Substitutions in a nanobody directed at a putative pterin-4-alpha-carbinolamine dehydratase

The target was a putative pterin-4-alpha-carbinolamine dehydratase from Chloroflexota, possibly a single domain of the protein.

Target sequence: MNETDLLNRHPVELPAGTPTLTPDAVEKMLPLVPGWDLADEGKGLHRRQRFADFVSAIAFVNRVAELAEVEQHHPDIHVTGYRWLDLDLSTHSIGGLSDNDFIMAAKINRLFDEAA

Starting nanobody, numbered sequentially along the chain: EVQLLESGGGLVQAGDSLRLSCAASGRTSSTYAFGWFRQAPGKEREFVAAITQTGGSTYYADSVKGRFTISRDNAKNTVYLQMNSLKPEDTAIYYCAALLVYLPLSEVGEEDFDYWGQGTQVTVSS

This is the structural model for those sequences.
Amino acid sequence: MNETDLLNRHPVELPAGTPTLTPDAVEKMLPLVPGWDLADEGKGLHRRQRFADFVSAIAFVNRVAELAEVEQHHPDIHVTGYRWLDLDLSTHSIGGLSDNDFIMAAKINRLFDEAA
Amino acid sequence: EVQLLESGGGLVQAGDSLRLSCAASGRTSSTYAFGWFRQAPGKEREFVAAITQTGGSTYYADSVKGRFTISRDNAKNTVYLQMNSLKPEDTAIYYCAALLVYLPLSEVGEEDFDYWGQGTQVTVSS
């Protein structure tokens, strides 16, 4: 599986009781989403980005929000220090990471590339 | 902080190809955009190419479009500049630079880059 495979997929609703990704699966998928790190004791993905100013950070947040609404899988979004963006992804229905989180991380990475 | 180390420079003849490498160490380079700049003797440093944080977009100075290609390998924290059809006017010290702040790369100048390598000499003889 490669980055293009993630970009061509869409998050799907996962019922409670669905197993989270194994540590081995996570280790294989992390290189596909550069800039994202494991967080919350392996239960989440985290990315932090500095922006030039508050307006540019908020503009990017709005692009992430639009994507999340289309895909129906939403990151936690934090803007702190007026220009720092923290994004956190997790699949709350199963209490950890799923393919959905990696799919969204890859698509958010494309937003970073497009806005350049 | 990030440390950048260029390699692959040297003396070549006009028409030859050369590949520059820039190894990044320190904090993860996957959150940086990268650029290549060059400075010929007696001239100001000029922009050559830039690549976005994940490698999805690239930008080039008009003087190198179609001849140079910037690329990156995030797993190796390395940025490359493939230089084809080299000309004597490409002779310069080539610098790798990293940009932490998210900015439109089509509009960046050298003052926007946070970290710089020491440079590698490229000399193109006729």

All structures and binding outcomes described here were computed, not measured.

The first mutant, Thr54Ser + Tyr102Phe, was favored by the calculation over the starting nanobody, which had no reliable binding pose. Ser54, in CDR2, hydrogen bonded to the target's helical Asp113. Phe102, in CDR3, packed against target Gln49, Phe51, Phe112, Ala115 and Ala116, while its backbone hydrogen bonded to that of Arg50, a target strand residue. Removing the tyrosine hydroxyl may have suited this largely nonpolar site, although the two substitutions were not separated. This mutant became the reference.

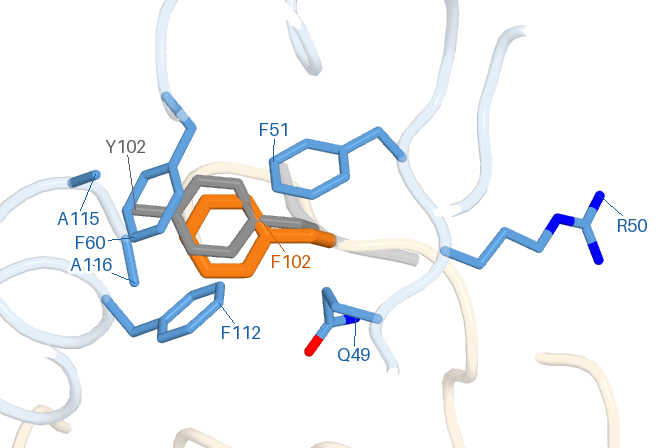
Tyr102Phe near target Gln49, Arg50, Phe51 and Phe112, with the old side chain in gray, the new one in orange and target residues in blue. Only one of the repeated predictions is pictured each time, with dashes for its possible hydrogen bonds; the text follows the consensus of the predictions, so the two can differ.

Leu100Tyr + Phe102Tyr, both in CDR3, was strongly disfavored. In the reference, Leu100 had packed against target Arg50 and Trp84 and made a backbone hydrogen bond to Gln49, but the mutant could not be placed with confidence. The larger residue at 100, the restored hydroxyl at 102, or both may have been responsible.

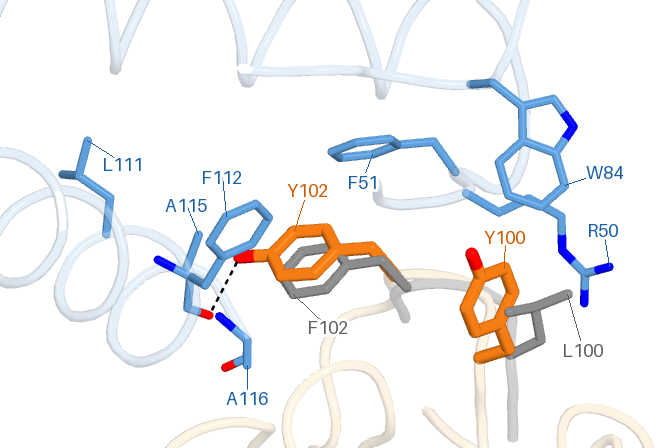
Leu100Tyr + Phe102Tyr with target Arg50, Phe51, Trp84 and Phe112.

With Gly56Trp + Phe102Thr, predicted affinity fell sharply, and no dependable pose remained. Gly56, in CDR2, had only grazed target Asp113. Tryptophan added considerable bulk there, while threonine put a small polar group where the phenyl ring had met target Phe51 and Phe112. Either could have unsettled the complex.

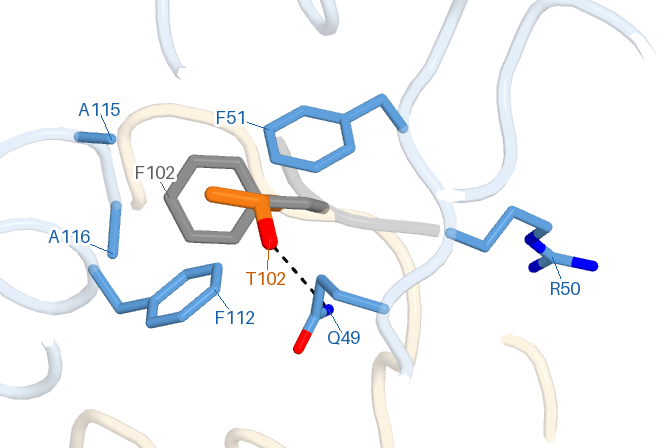
Phe102Thr with target Gln49, Arg50, Phe51 and Phe112.

Ser54Asp + Phe102Trp also brought a large decrease in predicted affinity, and the pose became uncertain. Ser54 had hydrogen bonded to target Asp113, which an aspartate would be expected to repel. Tryptophan may additionally have been too large for the site at 102.

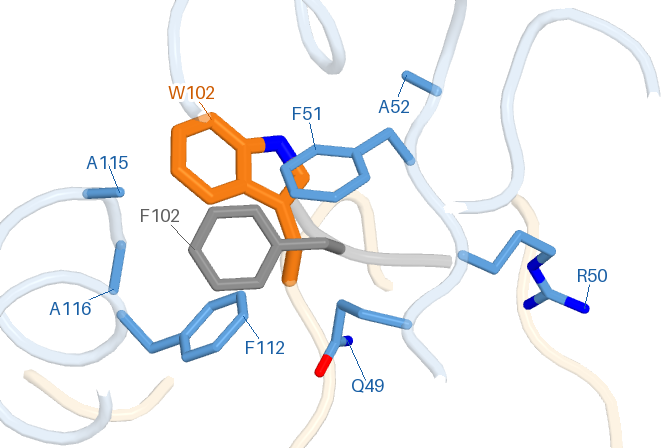
Phe102Trp with target Gln49, Phe51, Ala52 and Phe112.

The single substitution Phe102Val was disfavored, and it too left no convincing pose. Valine is nonpolar but has less reach than phenylalanine, which suggests that this reference depended on the ring's broad contact with the target.

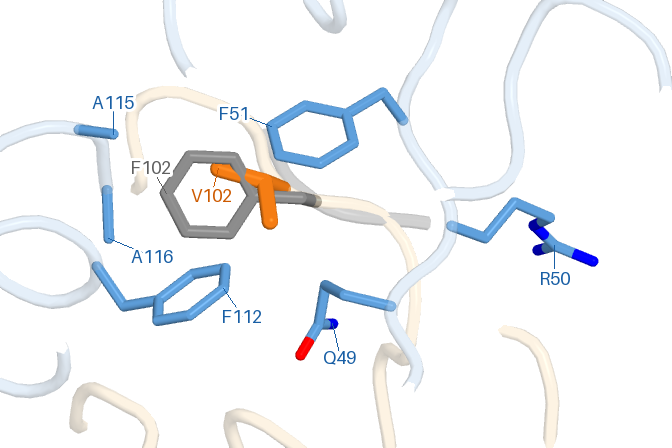
Phe102Val with target Phe51, Phe112, Ala115 and Ala116.

Ser57Arg, in CDR2, decreased predicted affinity. Serine had packed against target Asp113 and hydrogen bonded to its backbone. Arginine kept the packing but lost the bond, and formed no salt bridge despite the neighboring acid. A new backbone hydrogen bond from binder Gly56 to Asp113, and packing of binder Ser30 against target Pro34, apparently did not compensate.

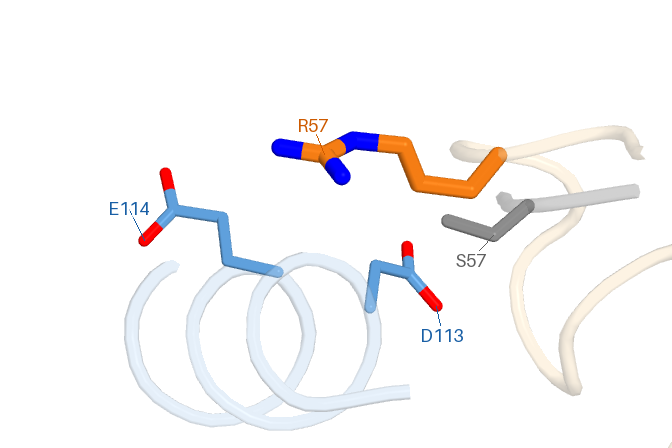
Ser57Arg with target Asp113 and Glu114.

Ser30Gly, in CDR1, increased predicted affinity substantially. Residue 30 itself made little contact, brushing target Gly35 before and Arg48 afterward. Its neighbors, however, became engaged: Ser29 packed against target Gly35 and hydrogen bonded to Asp37, and Tyr32 packed against Gln49. In CDR3, Leu100 gave up its packing on target Arg50, and Phe102 its packing on Ala116. Glycine allows backbone conformations that other residues resist, so it probably let CDR1 settle into a better position. This mutant became the reference.

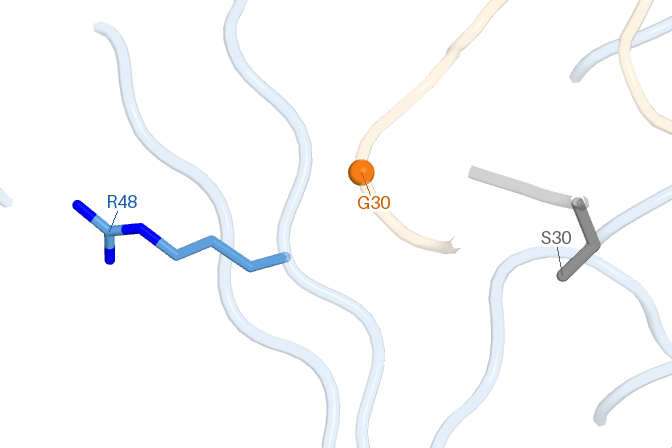
Ser30Gly near target Arg48, with the old binder superimposed on the new pose.

Gln53Phe + Phe102Val was strongly favored by the calculation. In CDR2, Gln53 had rested on target Pro34, whereas phenylalanine covered both Pro34 and Gly35, a loop surface well suited to a flat, nonpolar ring. Val102 no longer reached target Ala115 but kept the packing on Gln49, Phe51 and Phe112 and the backbone bond with Arg50. In CDR1, Ser29 lost its recent contacts, Gly30 gained a backbone hydrogen bond to target Gln49, and Tyr32 packed against Ala116 and bonded to its backbone.

Valine at 102 had been disfavored earlier, so its effect evidently depended on its surroundings, which now included Gly30 and Phe53. The gain could not be assigned to either new substitution alone, and both were carried forward in the new reference.

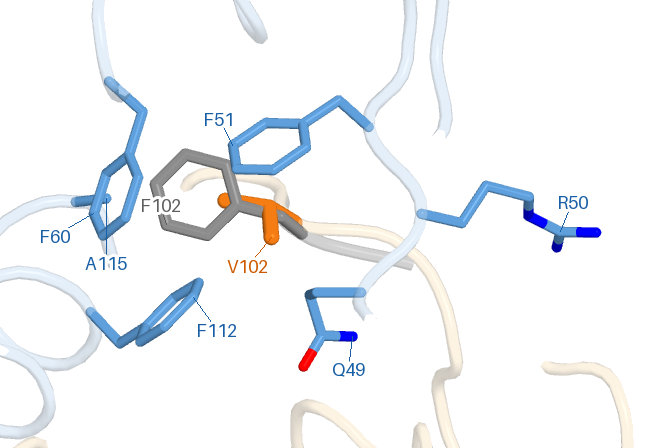
Phe102Val with target Gln49, Arg50, Phe51 and Phe112.

Predicted affinity decreased with Ser29Arg + Leu105Ile. Ser29 had been at the fringe of target Asp37, and arginine packed against that residue and formed a salt bridge. In CDR3, Ile105 retained leucine's packing and backbone hydrogen bond with target Ala116. These contacts did not explain the decrease, but an added salt bridge was clearly no guarantee of improvement.

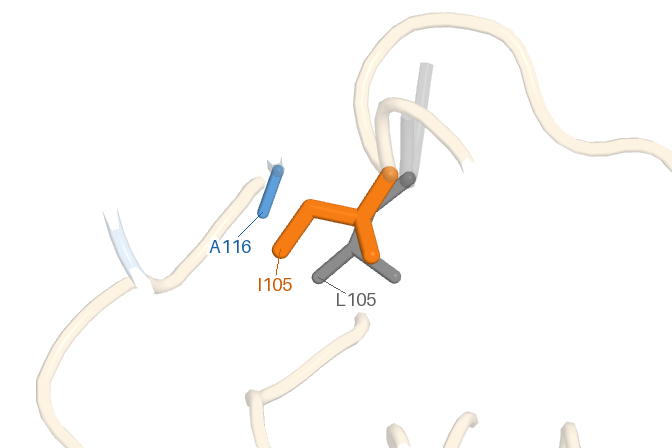
Leu105Ile with target Ala116.

The calculation strongly disfavored Ser57Arg + Leu105Trp. Arg57 lay against target Asp113 and Glu114, again without serine's bond to the Asp113 backbone. Trp105 kept the backbone hydrogen bond with target Ala116 but lost leucine's packing, perhaps because the large ring fitted poorly there. New hydrogen bonds from the binder's Gly56 backbone to Asp113, and from its Tyr59 to the Ala116 backbone, were seemingly insufficient.

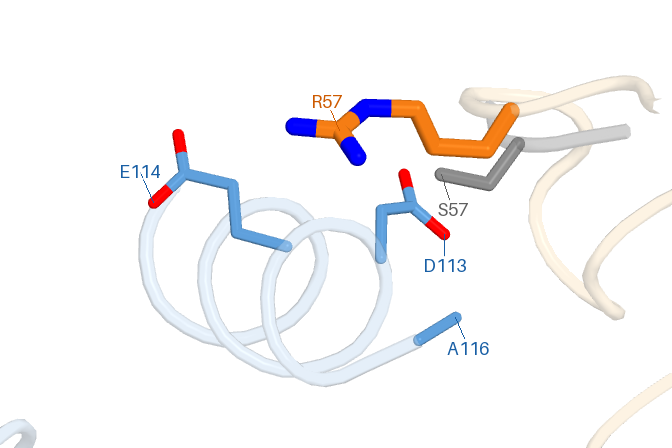
Ser57Arg with target Asp113, Glu114 and Ala116.

For Phe53Val + Ser57Tyr, predicted affinity dropped steeply, and no trustworthy pose was found. The mutant removed the ring that had covered target Pro34 and Gly35 and replaced the small hydrogen bond donor beside Asp113 with a bulky one. Disturbing both CDR2 contacts together may have been more than the interface could absorb.

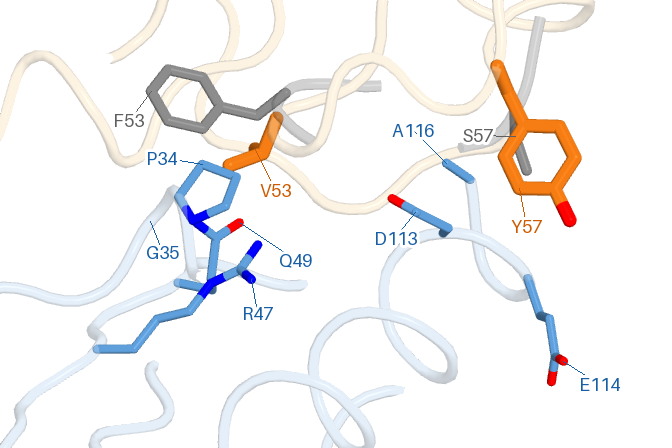
Phe53Val + Ser57Tyr with target Pro34, Gly35, Asp113 and Glu114.

Tyr32Val, in CDR1, was disfavored. Tyrosine had packed against target Gln49, Phe112 and Ala116 and hydrogen bonded to the backbones of Phe112 and Ala116. Valine, shorter and without a hydroxyl, retained only the Gln49 contact. Binder Leu100 and Leu105 also lost their backbone bonds to Gln49 and Ala116, respectively, suggesting that the tyrosine both bridged the target's strand and helix and helped position CDR3.

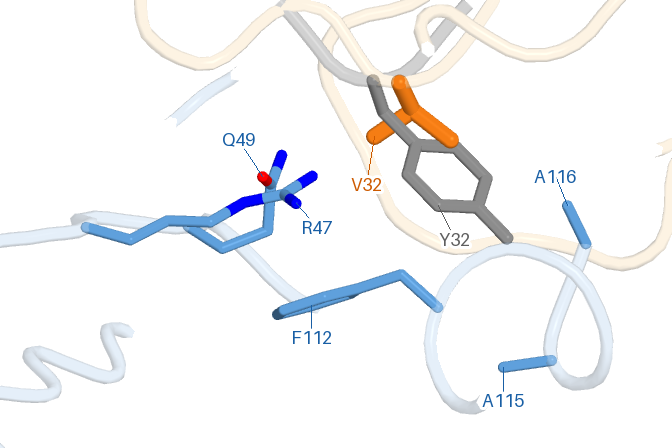
Tyr32Val with target Gln49, Phe112 and Ala116.

Ser57Arg + Asp114Ser left predicted affinity essentially unchanged, and the reference was retained. Arg57 packed against target Asp113 and Ala116 but lacked serine's hydrogen bond. The binder's Asp114, in CDR3, had formed a salt bridge with target Arg50, whereas Ser114 made no lasting contact. Neither lost interaction seemed indispensable here, although the substitutions may have offset each other.

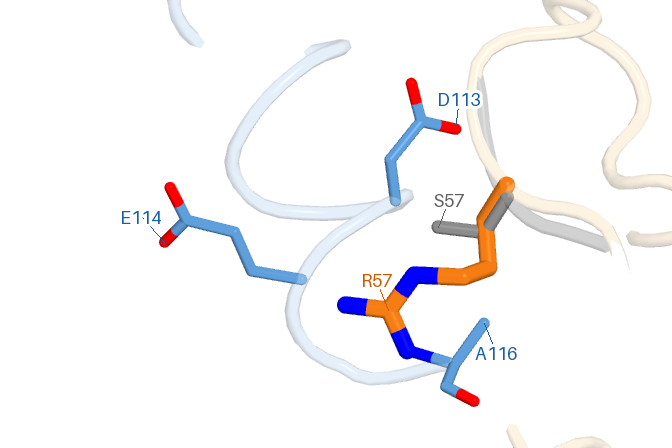
Ser57Arg with target Asp113, Glu114 and Ala116.

Phe53Tyr + Pro104Phe was heavily disfavored and gave no reliable pose. Pro104, in CDR3, had only skimmed target Ala115 and Ala116, but proline restrains the backbone and may have shaped the loop between Val102 and Leu105. Loss of that restraint, the bulk of phenylalanine, or the hydroxyl added near target Pro34 and Gly35 could each have contributed.

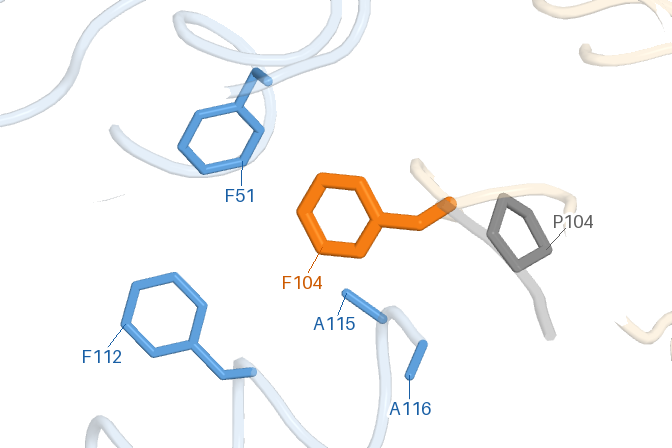
Pro104Phe with target Phe51, Phe112, Ala115 and Ala116.

A large decrease in predicted affinity followed Thr52His, in CDR2. Threonine had packed against target Asp113 and hydrogen bonded to it, whereas histidine only packed. Binder Ser54 and Ser57 also lost their bonds to Asp113, and Leu105 its backbone bond with Ala116. Ser54 instead bonded to target Arg47 and touched Asn109, while Ser29 bonded to Asp37. The larger ring probably disrupted the cluster of small hydroxyl residues around Asp113, at a cost that the new contacts did not repay.

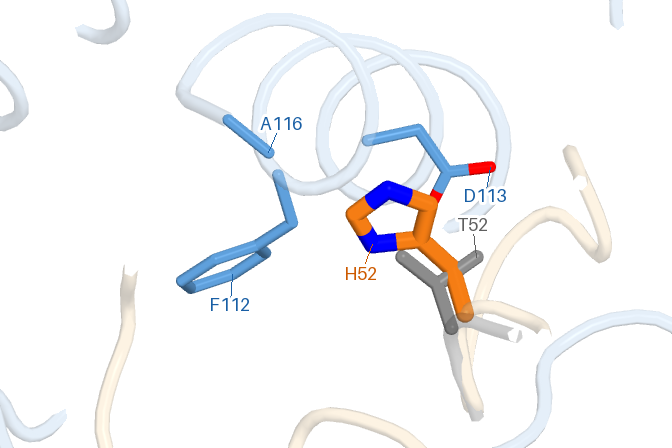
Thr52His with target Phe112, Asp113 and Ala116.

Phe53Tyr + Val102Ala lowered predicted affinity. Tyr53 covered target Pro34 and Gly35 as phenylalanine had. Ala102 kept the contacts with target Gln49 and Phe51 and the backbone bond with Arg50, but fell short of Phe112. Binder Tyr32 also lost its packing on Phe112, and Gly30 its bond to Gln49. This pattern pointed to an underfilled site at 102, although an effect of the tyrosine hydroxyl could not be excluded.

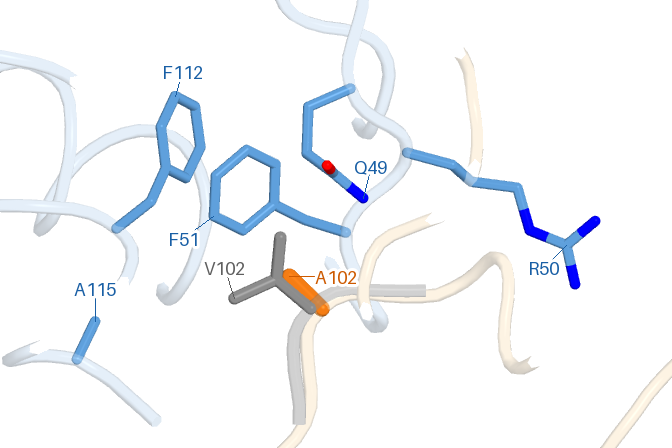
Val102Ala with target Gln49, Arg50, Phe51 and Phe112.

Thr52Met + Phe53Asp was strongly disfavored. Methionine, which has no hydroxyl, packed against target Ala116 in place of threonine's contacts with Asp113, and binder Ser57 stopped packing on Asp113 as well. Asp53 left target Pro34 and scarcely reached Gly35. The mutant thus offered a nonpolar residue to an acidic site and a charged residue to a nonpolar one, both plausible causes of the decline.

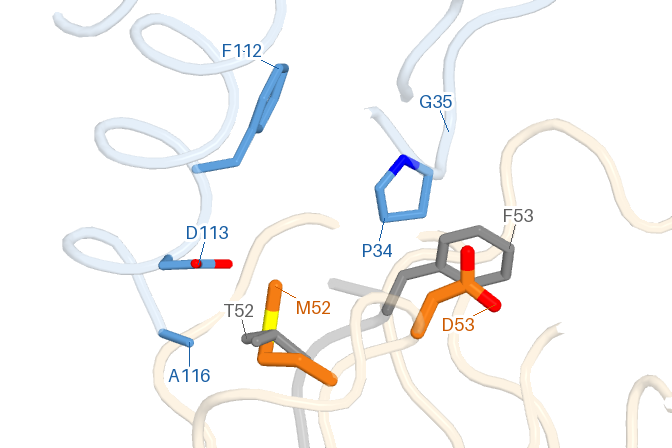
Thr52Met + Phe53Asp with target Pro34, Gly35, Asp113 and Ala116.

With Phe53Arg + Val102Met, predicted affinity decreased greatly. The pose shifted, and Arg53 left target Pro34 and Gly35 for Gln49, close to the like charge of Arg47. Met102 kept valine's contacts and added target Ala115 and Ala116. The backbone of binder Gly30 switched its bond from Gln49 to Arg47, and those of Ser54 and Gly56 bonded to Asp113, but Tyr32 lost its packing on Gln49 and its bond to the Phe112 backbone. Charge repulsion and loss of the ring at 53 were likely causes, though methionine was not tested alone.

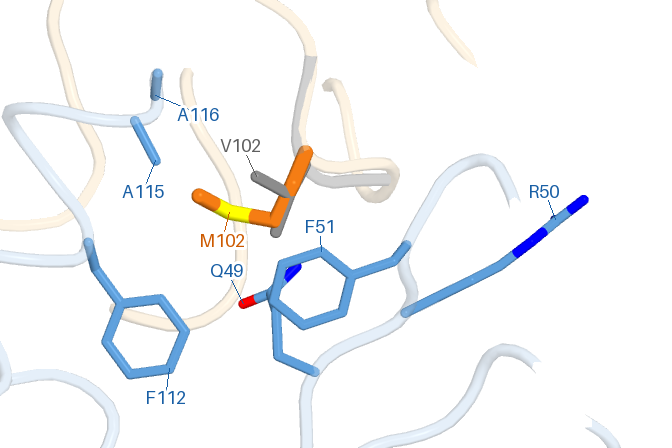
Val102Met with target Phe51, Phe112, Ala115 and Ala116.

The best design overall was therefore the reference established by Gln53Phe + Phe102Val. It differed from the starting nanobody by Ser30Gly + Gln53Phe + Thr54Ser + Tyr102Val, was strongly favored over it by the calculation, and had a confidently predicted interface.

Final sequence: EVQLLESGGGLVQAGDSLRLSCAASGRTSGTYAFGWFRQAPGKEREFVAAITFSGGSTYYADSVKGRFTISRDNAKNTVYLQMNSLKPEDTAIYYCAALLVVLPLSEVGEEDFDYWGQGTQVTVSS

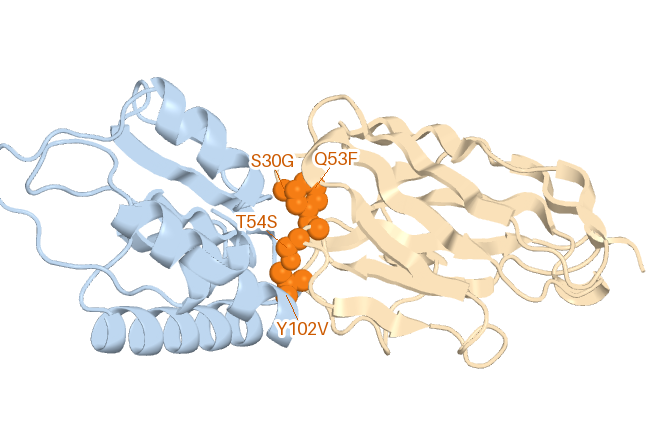
The whole final complex, with the target in pale blue, the binder in pale orange and the side chains that differ from the start as orange spheres.

Taken together, the predictions favored a binder that joined the target's strand at Gln49 and Arg50 to its C-terminal helix. Binder position 102 called for a nonpolar side chain able to reach target Phe51 and Phe112, with valine sufficient alongside Gly30 and Phe53. Tyr32 supplied a ring and a hydroxyl to span strand and helix, and glycine was preferred to serine at 30. The backbones of Gly30, Leu100, Val102 and Leu105 provided hydrogen bonds, while Val101 packed along target Arg50, Phe51 and Ala52. In CDR2, the calculation favored small hydroxyl residues at 52, 54 and 57 around target Asp113, and phenylalanine at 53 over target Pro34 and Gly35, with framework Asn74 also touching Pro34.

The predictions argued against bulk at 52, charge at 53 and shortening of Tyr32. Mutants with an acid at 54, a large ring at 104 or 105, or alanine, threonine, tyrosine or tryptophan at 102 were also disfavored, though each carried a second substitution. Salt bridges, including that between binder Asp114 and target Arg50, appeared to matter less to predicted affinity than close nonpolar packing and well-placed hydrogen bonds.